Designing an antibody Fv against an arsenic resistance transcriptional regulator

The starting design was an antibody Fv whose loops sat against a largely helical, positively charged face of an arsenic resistance transcriptional regulator from Gammaproteobacteria. All structures, gains, losses and neutral effects here are computed estimates, not measurements.

Target: MSDALNPAELFKALADETRSRIALLVTREGELCVCELTAALGQSQPKISRHLALLRSCGLLADRRQGQWIYYRLHPQLSPWVTTLLQDTLEANSSWLQADLQRLQTMADRPVRCC

Starting design: VH: EVQLVESGGGLVQPGGSLRLSCAASGFTFSDYNMNWVRQAPGKGLEWVGEIRSGSFFYTTHYAESVKGRFTISRDDSKNSLYLQMNSLKTEDTAVYYCAREPLLELPYDDPSPREFPWGQGTTVTVSS VL: DIVMTQTPLSLSVTPGQPASISCKSSQSLEIDPDLQELNWVLQKPGQSPQRLIYEGTNRDSGVPDRFSGSGSGTDFTLKISRVEAEDVGVYYCMQDDTHLTFGQGTKLEIK

Co-folded model of the target and the binder:
Amino acid sequence: MSDALNPAELFKALADETRSRIALLVTREGELCVCELTAALGQSQPKISRHLALLRSCGLLADRRQGQWIYYRLHPQLSPWVTTLLQDTLEANSSWLQADLQRLQTMADRPVRCC
Amino acid sequence: EVQLVESGGGLVQPGGSLRLSCAASGFTFSDYNMNWVRQAPGKGLEWVGEIRSGSFFYTTHYAESVKGRFTISRDDSKNSLYLQMNSLKTEDTAVYYCAREPLLELPYDDPSPREFPWGQGTTVTVSS
Amino acid sequence: DIVMTQTPLSLSVTPGQPASISCKSSQSLEIDPDLQELNWVLQKPGQSPQRLIYEGTNRDSGVPDRFSGSGSGTDFTLKISRVEAEDVGVYYCMQDDTHLTFGQGTKLEIK
């Protein structure tokens, strides 16, 4: 019952440019850690960490720990309408993320993933 | 209980070197970014630098006033933070504090990840 | 670097009276309207600094409710509704957006 993200909660969570970019980058990449999002967005680590905490607390993102690394992904229990909305938004607005993706893809050090 | 204990302060001549240590206990040290902050006699607080956790590849950042002379390091296996101070100047005379940066995205495992603990400080005096 | 500017630098207050300290940052500290990267730190005489207020308005555990933080963006205020003798010390605003940067400090004394 309370595990479903309603439209008002979703739109409130995404009514910020940084949180919207995080959600779309995670949608595109599958999962990302704080260091990768910091590099992609060009913002400070504490600022990104605070935005991630807001997205996790509302249930949009979930974290996964592997060793010292914390990875954020779309919450696996999200209703399909939410994931469809994010996918459609990503497809319609790919140029909006172009600079973020360039910074991410040229990052010197990235965590090694097993998945 | 979270504790931070600085040591290694003392009297040193200008141009000398000194190494400060900060021993951490009561929390998972490897998860946290750490800072050094100093306070010259009768003056305000001045950030010296930081070292990030392994999640951020142990990157360091320094105040311009100490860049090139001070080096921050950590040993997560010993729960210890270090400040190597070289080419010391009289202006470096201060009480040096270590401080644990709050952990903003990982509240689950630590009892108090949002706290901002400081040590009691160690005094460095640079004079001839 | 984010510059933090405090006013006043010194306050003398009669016990039981209010006190107010202003802090301005050179850049916005706003993550969200209710979440500012602005902290208030108190250093009592002979003690290490201790944080009183985090994220603009939240009191740390054990901080009396006579302390309140307000403001957003670049303008912030710490208020003490009724100053007590134990409140003497130096108050710093501190941003934690990039790395720690402190205001100059405001020395609070009892008249």
């Amino acid at each position: 019952m309370s595990d479903a993200l309603n439209p008002a909660e979703l739109f409130k969570a995404l009514a910020d440019e940084t949180r919207s970019r995080i959600a779309l980058l995670v949608t595109r990449e599958g999962e990302l850690c704080v260091c990768e999002l910091t590099a992609a967005l060009g913002q400070s680590q504490p600022k990104i960490s605070r935005h991630l905490a807001l997205l996790r607390s509302c249930g949009l993102l979930a974290d996964r720990r592997q060793g010292q690394w914390i990875y954020y992904r779309l919450h696996p229990q999200l209703s399909p309408w939410v994931t469809t909305l994010l996918q459609d938004t990503l497809e319609a607005n790919s140029s909006w993320l172009q600079a973020d993706l360039q910074r991410l893809q040229t990052m010197a050090d990235r965590p090694v993933r097993c998945c | 209980e979270v504790q931070l204990v600085e040591s290694g302060g003392g009297l040193v001549q200008p141009g000398g070197s000194l190494r400060l240590s900060c021993a951490a206990s009561g929390f998972t040290f490897s998860d946290y970014n750490m800072n050094w902050v100093r306070q010259a006699p009768g003056k305000g607080l001045e950030w010296v630098g930081e070292i990030r956790s392994g999640s951020f590849f142990y990157t360091t950042h320094y105040a311009e006033s100490v860049k090139g002379r001070f080096t921050i390091s950590r040993d997560d296996s010993k729960n210890s933070l270090y400040l190597q101070m070289n080419s010391l100047k009289t202006e470096d005379t201060a009480v040096y504090y270590c401080a644990r940066e709050p952990l903003l995205e990982l509240p689950y495992d630590d009892p108090s990840p949002r706290e901002f603990p400081w040590g009691q400080g160690t005094t460095v005096t640079v004079s001839s | 670097d984010i510059v933090m500017t405090q006013t006043p630098l010194s306050l003398s207050v009669t016990p039981g009276q209010p006190a107010s300290i202003s802090c301005k940052s050179s850049q916005s500290l706003e993550i969200d309207p209710d979440l500012q990267e602005l902290n208030w730190v108190l250093q009592k005489p002979g003690q290490s600094p201790q944080r009183l207020i985090y994220e603009g308005t939240n009191r740390d555990s054990g901080v009396p409710d006579r302390f309140s933080g307000s403001g957003s963006g670049t303008d912030f205020t710490l208020k003490i509704s009724r100053v007590e003798a134990e409140d003497v010390g130096v108050y710093y605003c501190m941003q934690d957006d990039t790395h720690l940067t402190f205001g100059q400090g405001t020395k609070l004394e009892i008249k």

Numbering is sequential along each chain. Binder residues are marked VH or VL, and unmarked residues belong to the target.

VL supplied the salt bridges: VL E37, VL E55 and VL D96 surrounded R50, while VL D97 paired with K47 and VL D32 with R19. In CDR-H2, VH F56 lay against V34, C35 and Q45, and VH F57 against W69 and D109. The CDR-H3 stretch from VH L104 to VH P107 covered a patch including S49, R50, R56, I70 and Y72. Each candidate was made from the running best, initially this design, and compared with it.

1. The swaps L to T at VH position 104 and E to M at VL position 37 made the modelled interaction stronger. The leucine had rested against P46, S49 and R50, whereas threonine concentrated on R50 and hydrogen-bonded to it. Methionine gave up the glutamate's salt bridge to R50 but stayed against that residue and reached P46. VL D97 also gained a hydrogen bond to S44. With other acids nearby, R50 may not have needed the glutamate, though neither swap was tested alone. This became the running best.

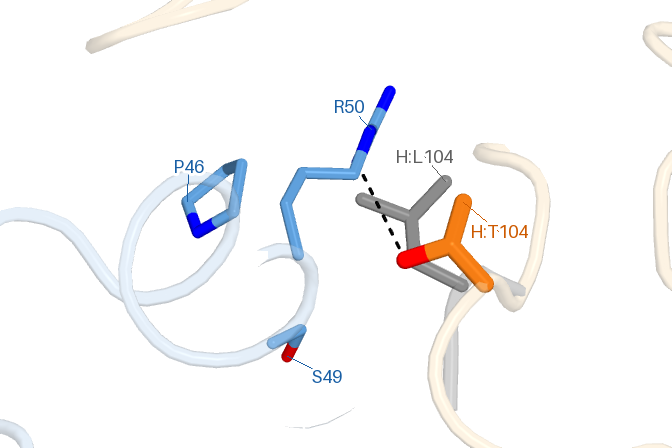
L to T at VH position 104, with the old side chain gray, the new one orange, and target residues P46, S49 and R50 blue. These views use one predicted model apiece and draw its polar contacts as dashes; the discussion ignores those that don't recur across predictions.

2. Combining T to D at VH position 104 with D to E at VL position 32 was predicted to be deleterious. Aspartate replaced the threonine's hydrogen bond to R50 with a salt bridge. The longer VL acid still paired with R19 but left L54. VH E105 also lost its packing against S49, and VL D97 its new bond to S44. Another acid may have overcrowded R50 with negative charge, or the lost contacts may have mattered more.

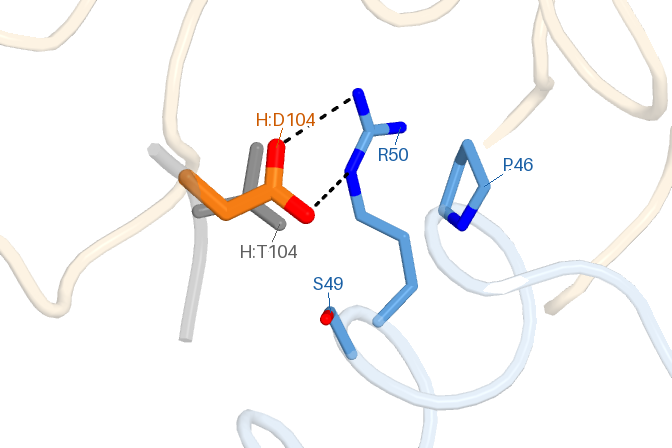
T to D at VH position 104, beside target P46, S49 and R50.

3. A candidate with G to H at VH position 54 and F to W at VH position 56 was inferior by the score. Histidine lay against Q68 and hydrogen-bonded to it, where glycine had only grazed the surface. Tryptophan kept the phenylalanine's partners and added T38, while VH F57 lost contact with R110. The contacts do not readily explain the decline, though the extra bulk may have strained CDR-H2.

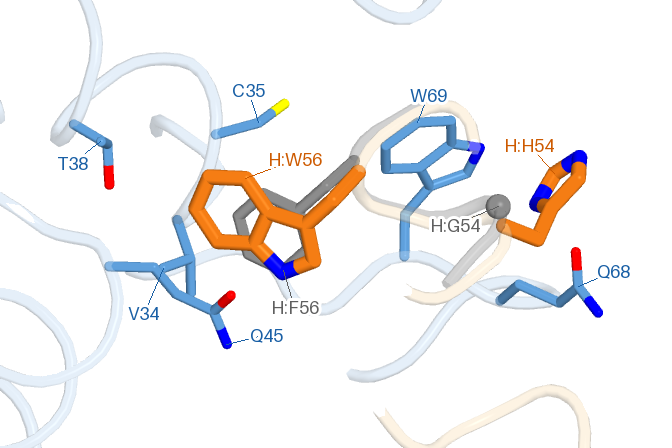
F to W at VH position 56 and G to H at VH position 54, with target V34, C35, T38, Q45, Q68 and W69.

4. With F to R at VH position 56 and E to D at VH position 105, the design was less likely to bind, by the model. Arginine hydrogen-bonded to Q45 but abandoned V34 and C35, a nonpolar patch that probably suits a phenyl ring better. The shorter acid lost the hydrogen bond to S49 and bonded to Y72 instead. VH F57 traded R110 for C35, and VH S55 released the backbone of Q68. Either swap could have been responsible.

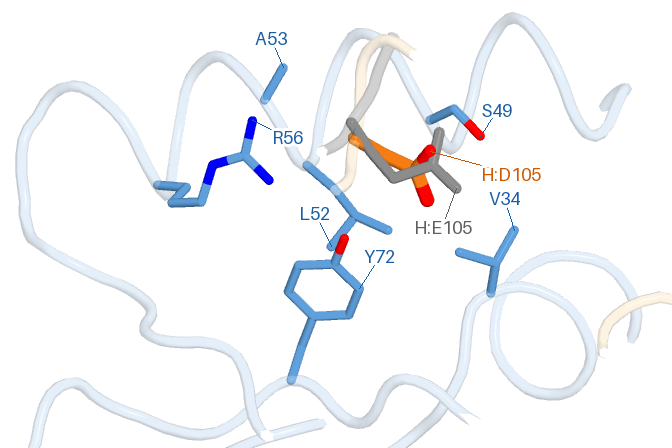
E to D at VH position 105, among target V34, S49, R56 and Y72.

5. Swapping G to P at VH position 54 and E to S at VH position 101 was predicted to be neutral. Proline, like glycine, only skimmed Q68 and W69. The glutamate had been marginally in touch with Q45 and P46, and serine made no lasting contact. Neither site seemed to contribute much, and the design tolerated losing the VH F57 contact with R110 and the VH E105 backbone bond to R56. The running best was unchanged.

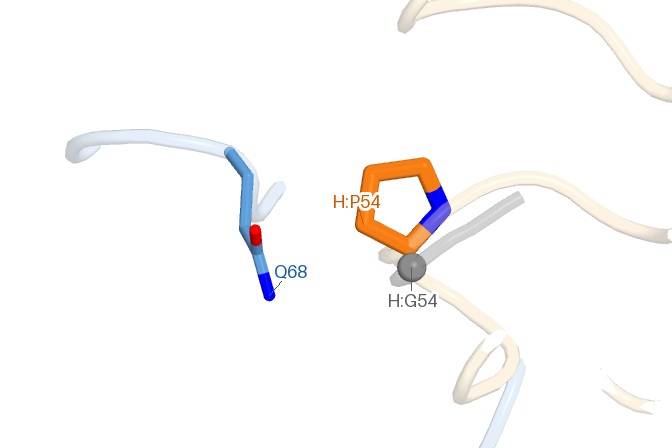
G to P at VH position 54, near target Q68.

6. After I to T at VL position 31 and D to I at VL position 96, the modelled interaction got much weaker. VL I31 had spanned K47, R50 and H51, but threonine reached only H51. The new isoleucine forfeited the aspartate's salt bridge to R50 and merely brushed P46. VH T104 lost hold of R50 too, and VL D32 came near the like-charged D16. Stripping partners from R50 is a plausible cause, although the swaps were not separated.

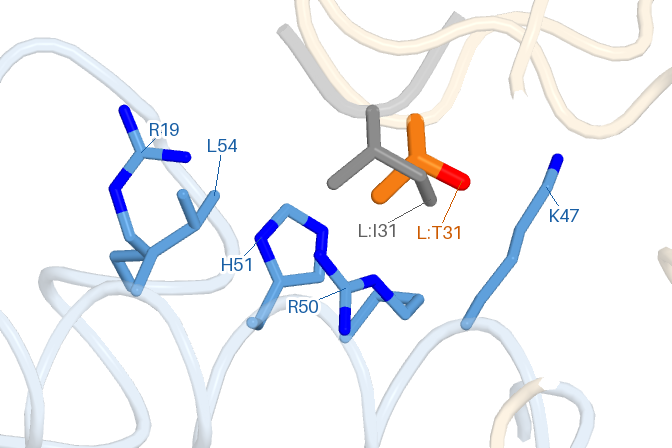
I to T at VL position 31, with target R19, K47, R50, H51 and L54.

7. The single swap R to Q at VH position 52 was superior by the score. Both side chains scarcely reached Q45, and the hydrogen bonds from VH T104 to R50 and from the VL D97 side chain to S44 disappeared, so the contacts do not explain the gain. Removing a positive charge near a basic surface may have helped. This candidate became the running best.

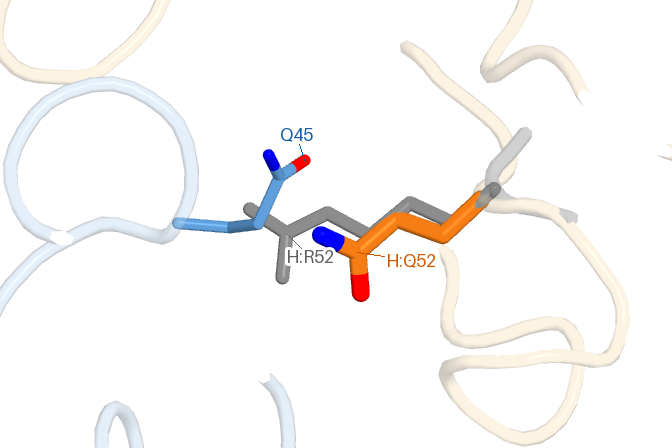
R to Q at VH position 52, near target Q45.

8. Pairing Q to L at VH position 52 with F to R at VH position 57 weakened the modelled interaction. Leucine lost even the glutamine's faint contact with Q45. Arginine formed a salt bridge with D109 but gave up the phenylalanine's packing against W69 and R110. An ion pair may be a poor exchange for aromatic packing here, though the leucine could share the blame.

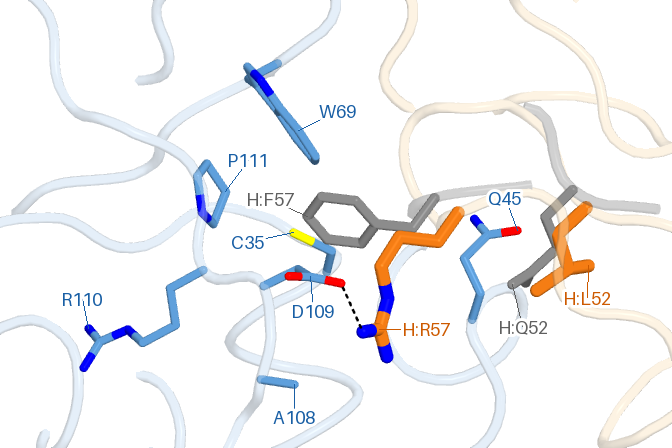
F to R at VH position 57 and Q to L at VH position 52, with target Q45, W69, D109 and R110.

9. Changing Y to P at VH position 108 left the design about level by the score. Tyrosine had hydrogen-bonded to D63 and leaned on R65 and I70. Proline had no stable partner, while VH E105 gained a backbone bond to Y72. The tyrosine's contacts were apparently dispensable or compensated. The swap was not kept.

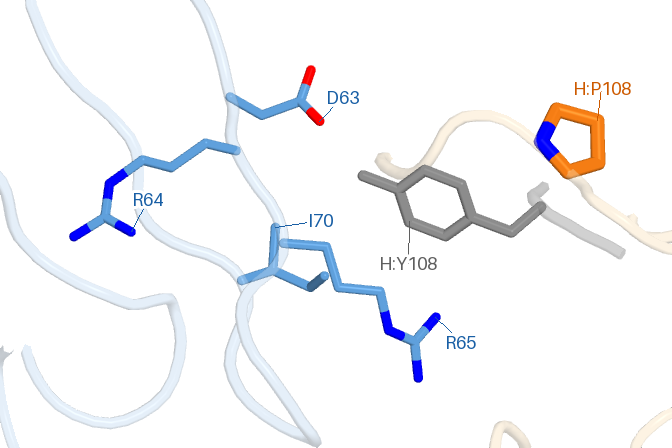
Y to P at VH position 108, with target D63, R65 and I70.

10. The predicted effect of L to I at VH position 106 was neutral. Isoleucine retained the leucine's contacts with D63 and I70 and added R56 and Y72. Touching more residues need not bring a benefit, perhaps because these isomers offer similar nonpolar surface. Leucine stayed.

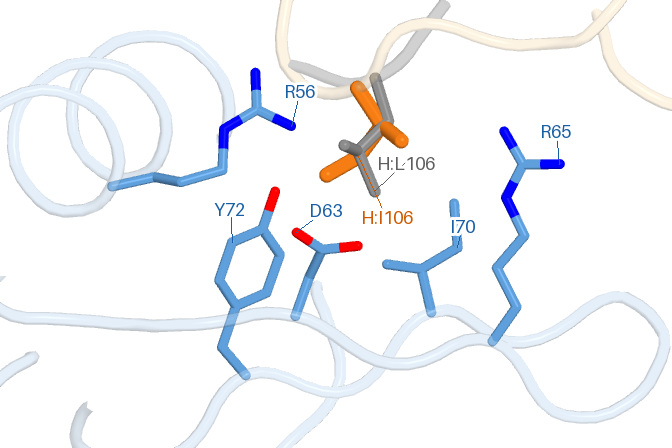
L to I at VH position 106, among target R56, D63, I70 and Y72.

11. A candidate carrying G to P at VH position 54 and M to A at VL position 37 was about as likely to bind, by the model. Proline again hovered at the edge of Q68 and W69, and VH F57 lost R110. Alanine surrendered most of the methionine's contact with P46 and R50, while VL D96 gained a backbone bond to R50. This suggests that methionine's bulk was not essential. Neither swap was carried forward.

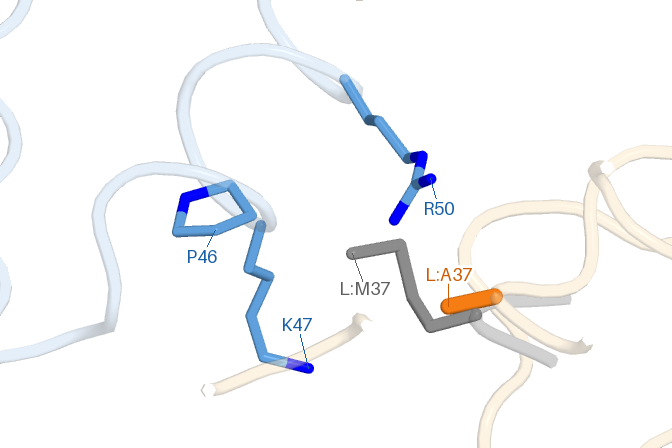
M to A at VL position 37, beside target P46, K47 and R50.

12. Together, S to L at VH position 55 and E to W at VL position 55 were predicted to be strongly deleterious. Serine had bonded to the backbone of Q68 and rested against W69, and glutamate had formed a salt bridge with R50. The candidate could not be placed reliably on the target, so its contacts are unknown. Bulky, largely nonpolar replacements probably disrupted one or both polar sites.

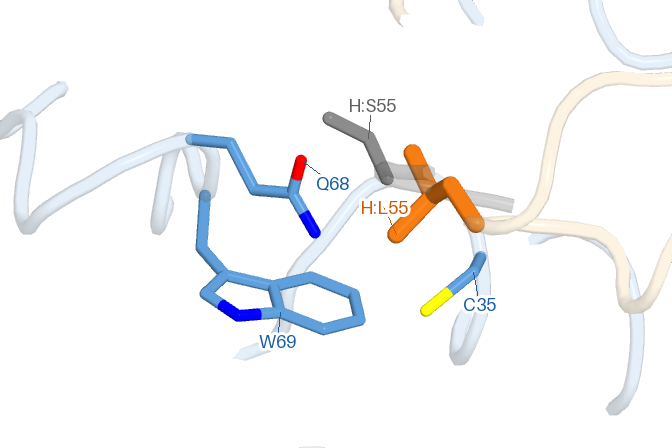
S to L at VH position 55, with target C35, Q68 and W69.

13. The modelled interaction held steady with T to A at VH position 104. Alanine lay against R50 just as threonine did in the running best, so the hydroxyl seemed unnecessary in this setting. Threonine was retained.

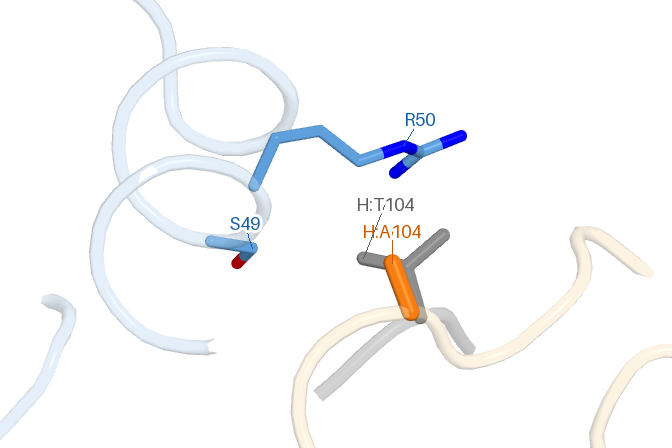
T to A at VH position 104, beside target S49 and R50.

14. Introducing G to S at VH position 54 and L to W at VH position 106 gave a comparable candidate by the score. Serine turned a glancing contact with Q68 into hydrogen bonding. Tryptophan kept I70 and exchanged D63 for R65. Both sites appeared accommodating, but the running best stood.

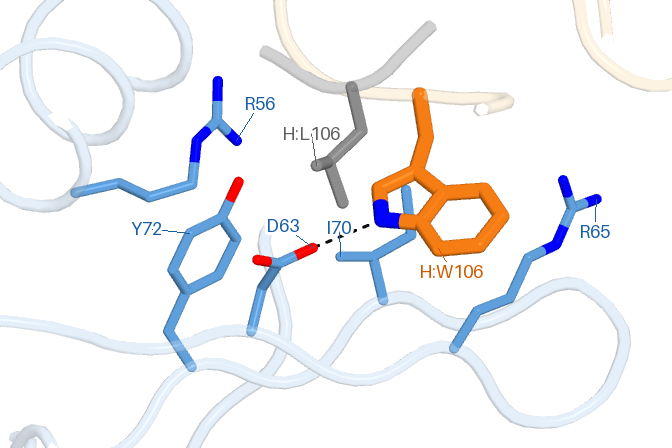
L to W at VH position 106, among target D63, R65 and I70.

15. Swapping Y to M at VH position 108 was predicted to be neutral. Methionine lost the tyrosine's bond to D63 and its contact with I70, and only grazed R65. As with proline, this implied that the ring contributed little. The swap was set aside.

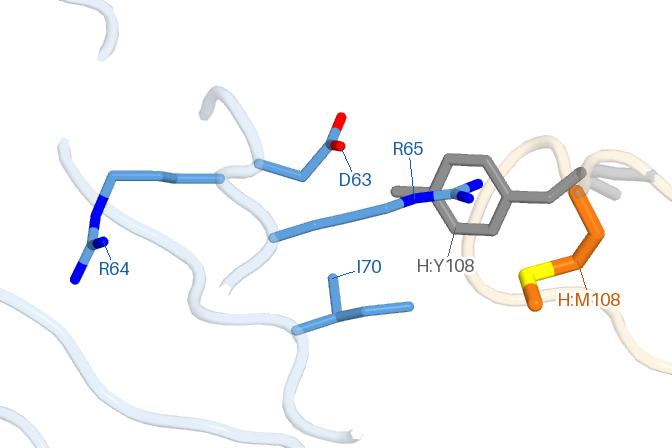
Y to M at VH position 108, with target D63, R65 and I70.

16. With P to I at VH position 113 and D to E at VL position 97, the design became more likely to bind, by the model. Neither residue at the VH site held a contact with the target. Glutamate preserved the aspartate's backbone bond to S44 and salt bridge to K47, and its longer chain also lay along K47. In CDR-H3, VH T104 regained its hydrogen bond to R50, and backbone bonds formed from VH E105 to Y72 and from VH L106 to R56. Removing proline may have let that loop settle, but credit cannot be assigned to either swap alone. Both entered the running best.

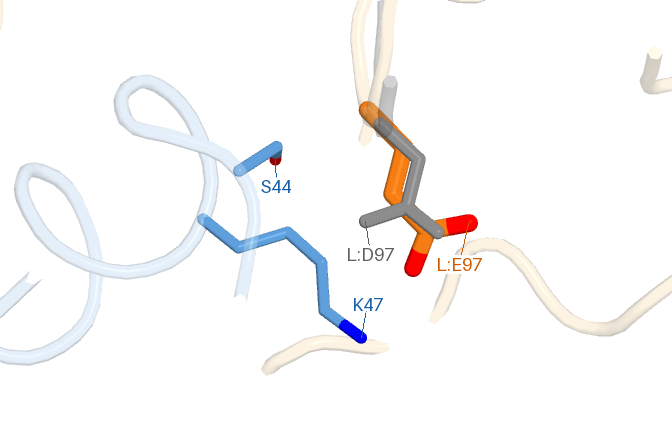
D to E at VL position 97, beside target S44 and K47.

17. The combination of T to N at VH position 104 and L to Q at VL position 35 was inferior by the score. Asparagine touched R50 without the threonine's hydrogen bond. Glutamine bonded to R50 but lost the leucine's packing against R50 and L54. Since alanine had been tolerated at the VH site, the lost leucine is a plausible, though unproven, cause.

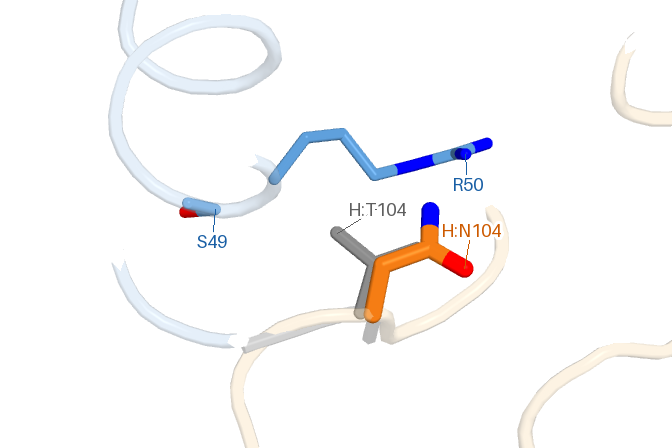
T to N at VH position 104, beside target S49 and R50.

Candidate 16 was the overall best, far superior to the start by the score and with a confidently predicted interface. It carried VH Q52, VH T104, VH I113, VL M37 and VL E97.

Final design: VH: EVQLVESGGGLVQPGGSLRLSCAASGFTFSDYNMNWVRQAPGKGLEWVGEIQSGSFFYTTHYAESVKGRFTISRDDSKNSLYLQMNSLKTEDTAVYYCAREPLTELPYDDPSIREFPWGQGTTVTVSS VL: DIVMTQTPLSLSVTPGQPASISCKSSQSLEIDPDLQMLNWVLQKPGQSPQRLIYEGTNRDSGVPDRFSGSGSGTDFTLKISRVEAEDVGVYYCMQDETHLTFGQGTKLEIK

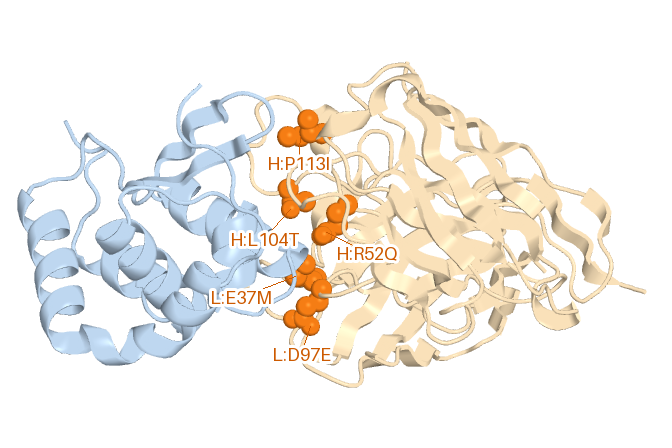
The whole final complex, with the target pale blue, the binder pale orange, and side chains that differ from the start as orange spheres.

The predictions favor a binder that surrounds R50 with both charge and nonpolar surface: acids at VL positions 55 and 96, and aliphatic side chains at VL positions 31 and 35. Small, uncharged threonine or alanine suits VH position 104, and VL position 37 needs no acid. Nearby, the favored design pairs VL E97 with K47 and VL D32 with R19. It also keeps phenylalanines at VH positions 56 and 57 against V34, C35 and W69, with VH S55 bonding to Q68 and VH E105 to S49. Glutamine is preferred to arginine at VH position 52, while VH positions 106 and 108 tolerate variety.

The predictions argue against removing the remaining acids around R50, putting bulky side chains into the polar sites at position 55 of either chain, or trading established nonpolar packing for a new hydrogen bond or salt bridge. Most of these preferences rest on paired swaps, so they are firmer as a pattern than at any single position.